User: How does this starting nanobody sit on its target, a thioredoxin from Serendipita?

Target: MITEITSADQFRQVITQDAISIVDYHAPWCGPSKAILPMFAQLSELYNRINFYKVDVDEHAQLTQEAGARVYPTFIIYRGGAKVQTISGANPEGLTTLIKSAVRQA

Starting design: EVQLVESGGGLVQPGGSLRLSCAASGRSISTFVVGWFRQAPGQEREFVALIDWTGDLTDYSDSAKGRFTISRDNAKNTVYLQMNSLKPEDTGVYFCAAVDIYRPGSLYWGQGTQVTVSS

The predicted pose of the binder on its target:
Amino acid sequence: MITEITSADQFRQVITQDAISIVDYHAPWCGPSKAILPMFAQLSELYNRINFYKVDVDEHAQLTQEAGARVYPTFIIYRGGAKVQTISGANPEGLTTLIKSAVRQA
Amino acid sequence: EVQLVESGGGLVQPGGSLRLSCAASGRSISTFVVGWFRQAPGQEREFVALIDWTGDLTDYSDSAKGRFTISRDNAKNTVYLQMNSLKPEDTGVYFCAAVDIYRPGSLYWGQGTQVTVSS
């Protein structure tokens, strides 16, 4: 299940946890970002040990800028407030490799 | 059209073993991530185990670790859950679920198989 980030305070709370979080910096107007979202959502139903979040880049431009997400989609793993790993672009193999990395660190 | 069919459930005494099968038809599971979930009456469905498409990554719930083993046999188009040292709290309907990593929108669920652990 993907949780949509609705505030900067919520974002800070979730990324500072000792749990592994993966965040999709998602642009609803961007073809590649729209195309990969269904796969991200479906994988979120199977991978129980990590937390899946989505940030709308238009609603949260400052969070997106601070994350360094310049290409959409950008996926970032967070743990304890730190970025662990980043990929950009709508790449199914890259996304699944990122998720595998996240599960191994959990 | 992909279909998943679970089998291998049944009634077993505490401490016993069962092997569940999740057999797929319609397409090869070679690109599927597959998970096992269970649901007791009146409870939410809960995660049990997961295996990625390569077989290289497996993951287990805390209650399953050390007792359950997930495996895959792509030649038989089947994923297995070996359940050992079964306890009454393992009772429930067991479902397999799968995503094909190369087909967005491809979440498939089986119909479930009943596992009952009682003396």
């Amino acid at each position: 299940m993907i949780t949509e980030i609705t505030s900067a305070d919520q974002f800070r709370q979730v990324i500072t946890q000792d749990a592994i979080s993966i965040v999709d910096y998602h642009a609803p107007w961007c073809g590649p970002s729209k195309a990969i979202l269904p796969m991200f959502a479906q994988l979120s139903e199977l991978y129980n040990r990590i937390n899946f979040y989505k940030v709308d880049v238009d609603e949260h431009a400052q969070l997106t800028q601070e994350a360094g997400a310049r290409v959409y989609p950008t996926f970032i793993i967070y743990r304890g407030g730190a970025k662990v790993q980043t990929i950009s672009g709508a790449n199914p193999e890259g996304l699944t490799t990122l998720i595998k990395s996240a599960v191994r660190q959990a | 059209e992909v279909q998943l069919v679970e089998s291998g459930g049944g009634l077993v005494q505490p401490g016993g073993s069962l092997r569940l099968s999740c057999a797929a038809s319609g397409r090869s599971i070679s690109t599927f991530v597959v998970g096992w979930f269970r649901q007791a009456p009146g409870q939410e469905r809960e995660f049990v185990a997961l295996i990625d498409w390569t077989g290289d990554l497996t993951d287990y719930s805390d209650s399953a670790k050390g007792r359950f083993t997930i495996s895959r046999d792509n030649a038989k188009n089947t994923v297995y859950l070996q359940m050992n040292s079964l306890k009454p709290e393992d009772t429930g309907v067991y479902f397999c679920a799968a995503v094909d990593i190369y087909r967005p929108g491809s979440l498939y669920w089986g119909q479930g198989t009943q596992v009952t652990v009682s003396s």

Advisor: It covers a mostly helical surface. Binder Val33, Phe37, Leu50 and Val99 gather around target Leu46, with Val33 and Leu50 also meeting Tyr47. In CDR2, Asp52, Asp56 and Asp59 form salt bridges with target Lys100, Arg104 and Arg49, respectively, while CDR3 reaches Met39, Gln42 and Glu93. Numbering is sequential along each chain, rather than by an antibody scheme. All structures and effects on binding here are computed, not measured.

User: What does Asp52Tyr do to the binder?

Advisor: The modelled interface deteriorates sharply. Asp52 pairs with target Lys100, and the mutant has no reliable pose. A bulky, neutral ring probably both forfeits that attraction and crowds the site.

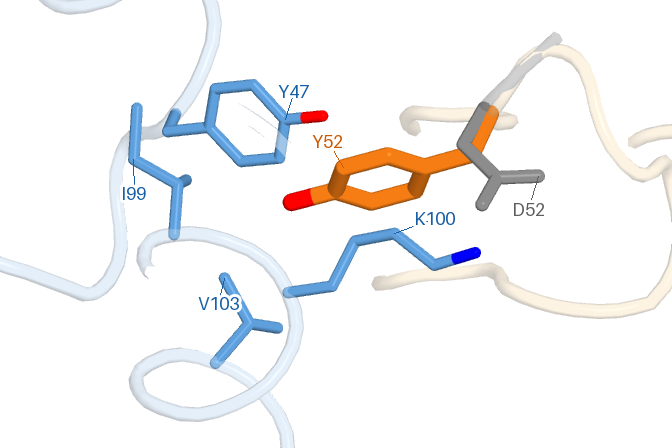
Asp52Tyr overlaid on the earlier pose near target Tyr47 and Lys100, with the old side chain gray, the new orange and target residues blue. In every panel, a dashed line is a polar contact in that particular model; a bond that most other predictions lack is treated as absent in the text.

User: And Leu57Gln?

Advisor: It scores about level with the start, so leucine stays. Leu57 lies against target Lys100 and Val103; glutamine keeps only Lys100, against which binder Asp52 now also rests. The Val103 contact seems dispensable.

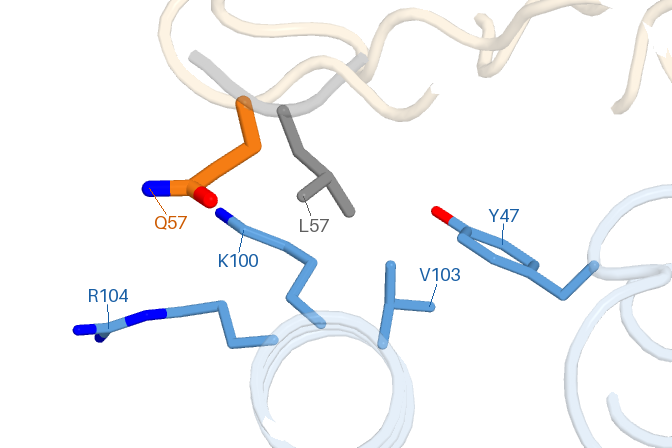
Leu57Gln beside target Lys100, Val103 and Arg104.

User: What about Thr54Ser + Asp59Gly?

Advisor: This mutant is predicted to bind far more weakly, and cannot be placed with confidence. Thr54 only grazes target Lys100, whereas Asp59 touches Val103 and pairs with Arg49. Losing that salt bridge is the likelier cause, though neither change is tested alone.

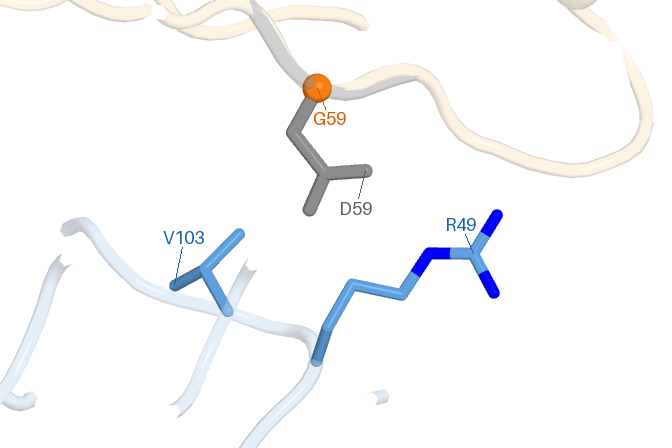
Asp59Gly overlaid on the earlier pose, near target Arg49 and Val103.

User: How does Asp56Asn + Asp59Leu fare?

Advisor: It scores far below the start, again without a dependable pose. The changes remove the negative charges facing target Arg104 and Arg49. That suggests this basic surface needs acidic partners, without showing which matters more.

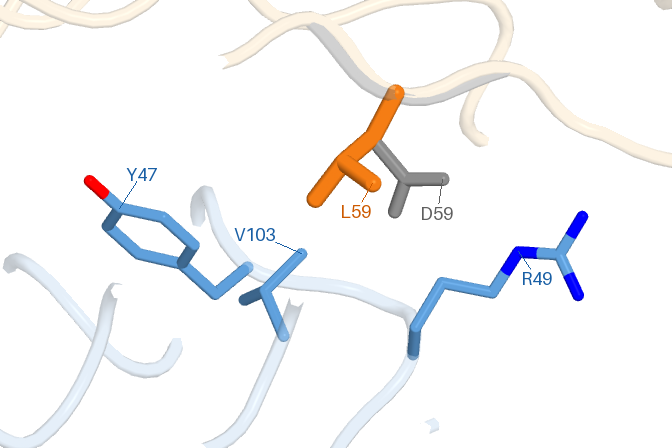
Asp59Leu overlaid on the earlier pose, near target Tyr47, Arg49 and Val103.

User: What happens with Val99Ile + Pro104Lys in CDR3?

Advisor: Predicted binding is essentially unchanged, and neither is kept. Isoleucine meets target Gln42, Leu43 and Leu46 just as valine does. Lysine lies along target Ala35, Met39 and Pro92, where proline makes little contact, but the extra reach brings no net gain.

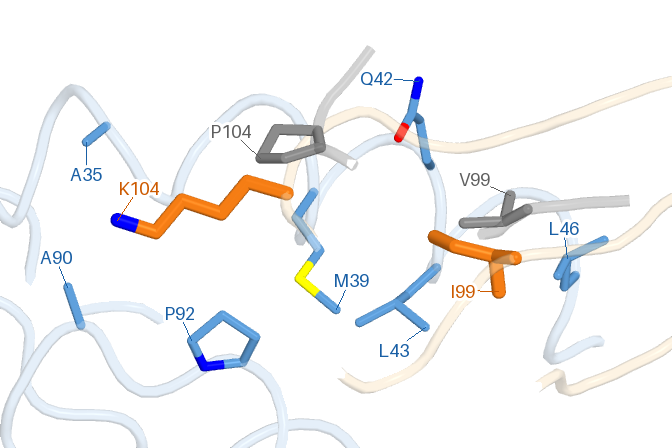
Val99Ile + Pro104Lys among target Ala35, Met39, Gln42, Leu43, Leu46 and Pro92.

User: And Trp53Asp?

Advisor: The modelled interface improves, and this becomes the working design. Tryptophan rests on target Thr96; aspartate instead forms a salt bridge with Lys100, which neighboring binder Asp52 now also leans against. Binder Ile101 loosens from Thr96, but more negative charge around the lysine apparently outweighs the lost packing.

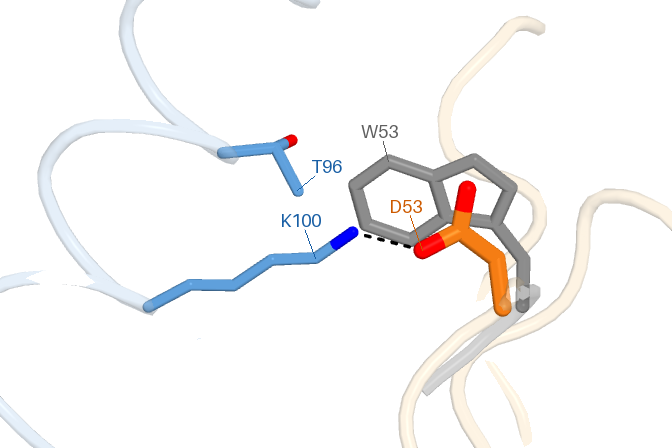
Trp53Asp beside target Thr96 and Lys100.

User: What does Asp53Trp + Arg103Tyr do from there?

Advisor: It scores below the working design. Tryptophan returns to target Thr96 and gives up the Lys100 bridge, although binder Asp56 picks one up. Neither residue at binder position 103 holds a steady contact, so the reversal at 53 is the likelier cause.

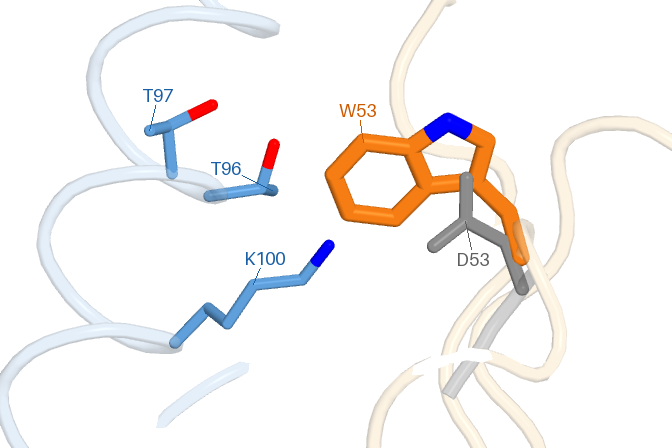
Asp53Trp near target Thr96, Thr97 and Lys100.

User: What about Ser106Asn?

Advisor: The modelled interface is no better or worse, so serine stays. Its backbone hydrogen bond to target Gln42 fades to a glancing contact with asparagine. Binder Leu107 shifts from Gln42 to Leu46 and Pro104 meets Met39, perhaps compensating.

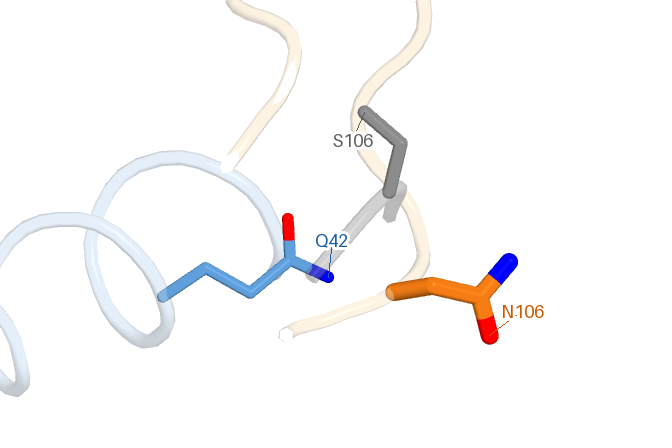
Ser106Asn beside target Gln42.

User: And Val33Thr + Asp53Trp?

Advisor: Predicted binding is weaker. Threonine keeps valine's contacts with target Leu46 and Tyr47 and adds a hydrogen bond to Tyr47. Tryptophan again trades the Lys100 bridge for Thr96, while binder Thr54 and Asp56 engage the lysine. The reversal could explain the loss, leaving threonine's share unclear.

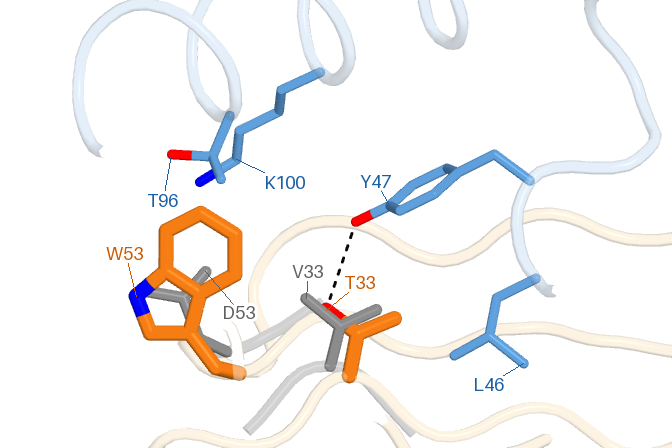
Val33Thr + Asp53Trp with target Leu46, Tyr47, Thr96 and Lys100.

User: How does Val99Phe fare?

Advisor: The modelled interface deteriorates. The ring keeps target Leu43 and Leu46 but exchanges Gln42 for Met39. Binder Tyr102 loses target Glu93, and Ser106 its hydrogen bond to Gln42. Despite new contacts elsewhere, phenylalanine may be large enough to unsettle CDR3.

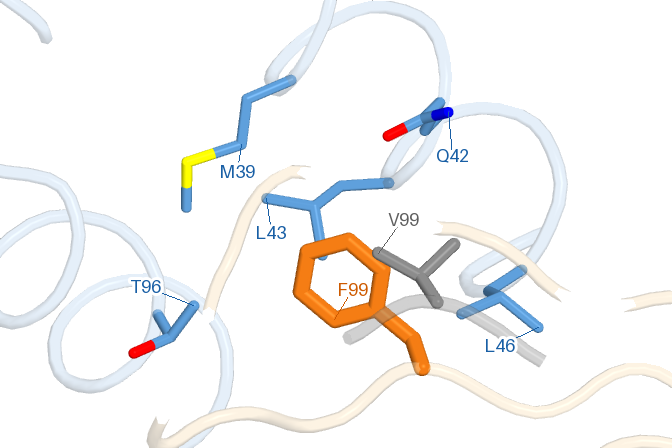
Val99Phe among target Met39, Gln42, Leu43 and Leu46.

User: What about Tyr102Trp?

Advisor: It scores about the same and is not adopted. Either ring lies against target Glu93, so the larger one seems to add little here. Binder Tyr60 loses its backbone hydrogen bond to target Arg49.

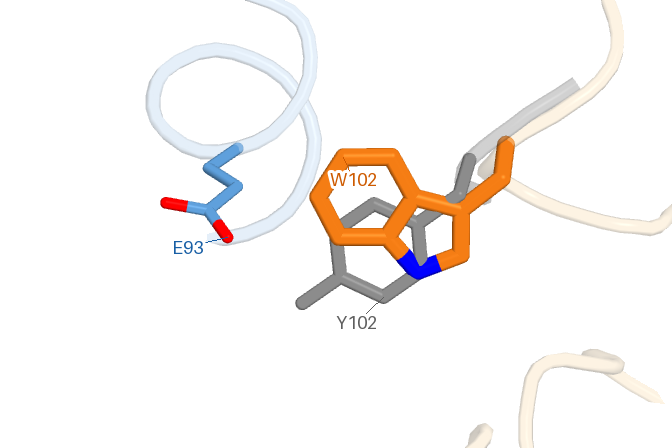
Tyr102Trp against target Glu93.

User: And Val33Thr alone?

Advisor: The mutant is predicted to bind more weakly. Target Leu46 and Tyr47 stay in contact, and the hydrogen bond to Tyr47 reappears. Burying a hydroxyl in this hydrophobic patch may cost more in lost water interactions than the bond repays.

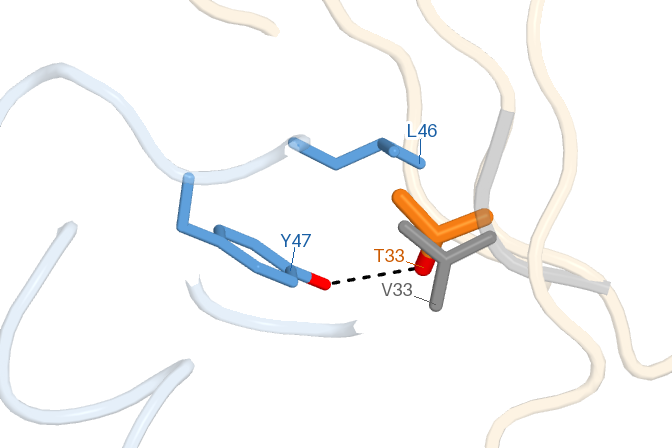
Val33Thr beside target Leu46 and Tyr47.

User: What does Ile101Asp do?

Advisor: It scores above the working design and takes its place. Isoleucine only brushes target Met39, Pro92 and Thr96. Aspartate forms a salt bridge with Lys100, a hydrogen bond with Tyr47 and a backbone hydrogen bond with Thr96, against which it also rests. These polar partners plausibly suit a carboxylate well enough to offset binder Val99 losing Leu43 and Leu107 losing Gln42.

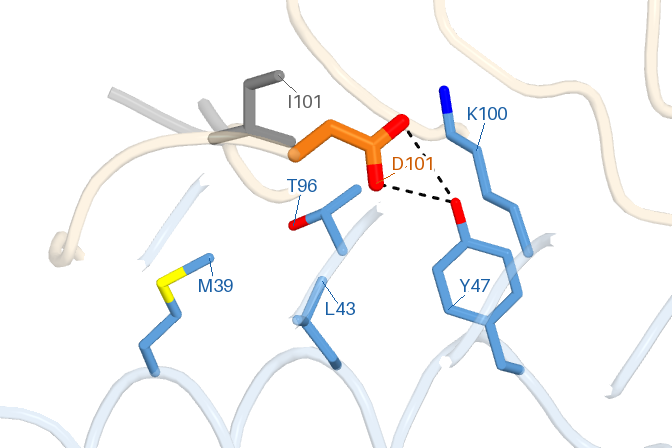
Ile101Asp among target Tyr47, Thr96 and Lys100.

User: And Arg103Lys + Gly105Leu?

Advisor: The modelled interface deteriorates. Binder position 103 loses only a faint touch on target Met39. Gly105's backbone hydrogen bond to target Gln42 disappears, leucine scarcely reaches that residue, and binder Val99 loses it too. The loop may need glycine's flexibility, though the pair prevents firm attribution.

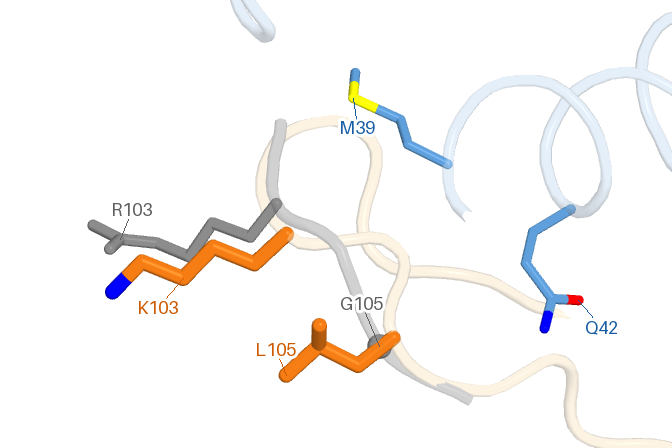
Arg103Lys + Gly105Leu near target Met39 and Gln42.

User: What about Leu50Lys?

Advisor: Predicted binding is much weaker, and no trustworthy pose emerges. Leu50 sits against target Leu46 and Tyr47. Lysine would probably bury a positive charge there, on a target face already rich in basic residues.

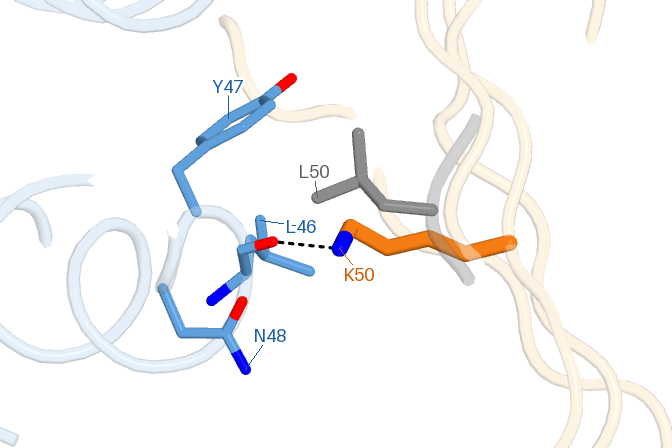
Leu50Lys overlaid on the earlier pose, near target Leu46, Tyr47 and Asn48.

User: How does Leu107Phe fare?

Advisor: It scores far below the working design. Leucine touches target Glu45; phenylalanine also reaches Gln42 and Leu46, while binder Tyr60 loses its backbone hydrogen bond to target Arg49. These contacts do not explain so large a drop.

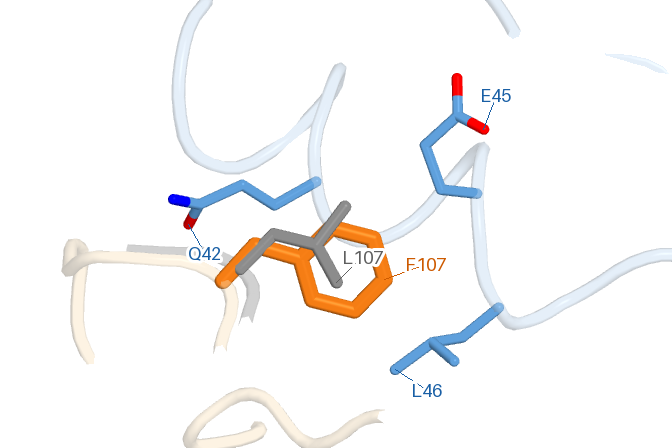
Leu107Phe beside target Gln42, Glu45 and Leu46.

User: And Tyr102Trp + Pro104Ala?

Advisor: This mutant is predicted to bind more tightly and becomes the working design. Tryptophan keeps tyrosine's contacts with target Glu93 and Thr96 but loses its hydrogen bond to Lys100, and alanine mostly withdraws from Met39. The contacts offer no clear reason for the gain. Tyr102Trp alone makes no difference before Asp101 is present, so either change, or their combination, could be responsible.

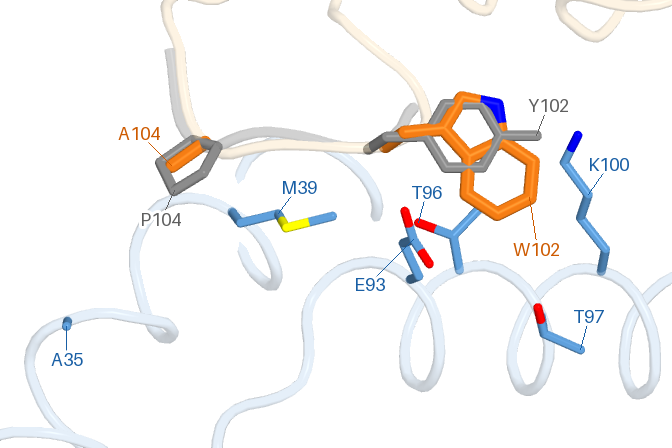
Tyr102Trp + Pro104Ala near target Met39, Glu93, Thr96 and Lys100.

User: Which design is best overall?

Advisor: That one, carrying Trp53Asp + Ile101Asp + Tyr102Trp + Pro104Ala. It scores far above the start, with a confidently modelled interface.

Final design: EVQLVESGGGLVQPGGSLRLSCAASGRSISTFVVGWFRQAPGQEREFVALIDDTGDLTDYSDSAKGRFTISRDNAKNTVYLQMNSLKPEDTGVYFCAAVDDWRAGSLYWGQGTQVTVSS

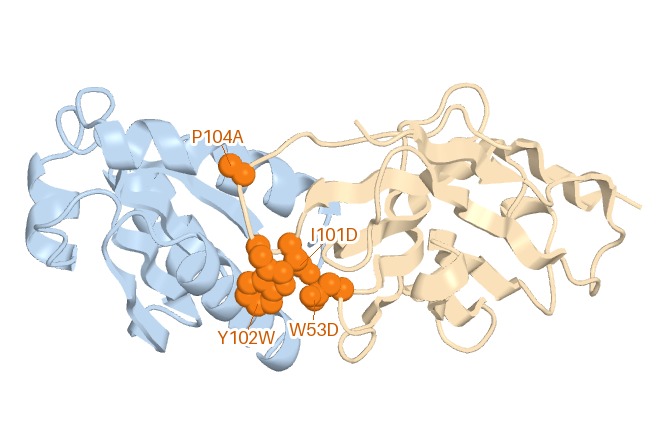
The final complex, target pale blue and binder pale orange, with side chains that differ from the start as orange spheres.

User: So what does this target want from a binder?

Advisor: The predictions favor negative charge around target Lys100, supplied by binder Asp52, Asp53 and Asp101, with Asp101 also bonding to Tyr47 and Thr96. Asp59 opposite target Arg49 looks worth keeping, though it is only changed in pairs.

Beside these charges, target Leu46 and Tyr47 favor a hydrophobic surface: binder Val33 and Leu50, with Phe37 and a compact Val99 against Leu46. Along CDR3, the best model has an aromatic ring at 102 over target Glu93 and Thr96, alanine at 104, Gly105 bonding to Gln42, and Leu107 against Glu45. Binder positions 57 and 106 appear more tolerant.

The predictions argue against removing those aspartates, putting threonine at 33 or lysine at 50, and enlarging 99 or 107 to phenylalanine. Extra contacts alone do not guarantee a better modelled interface; matching the target's local chemistry appears to matter more.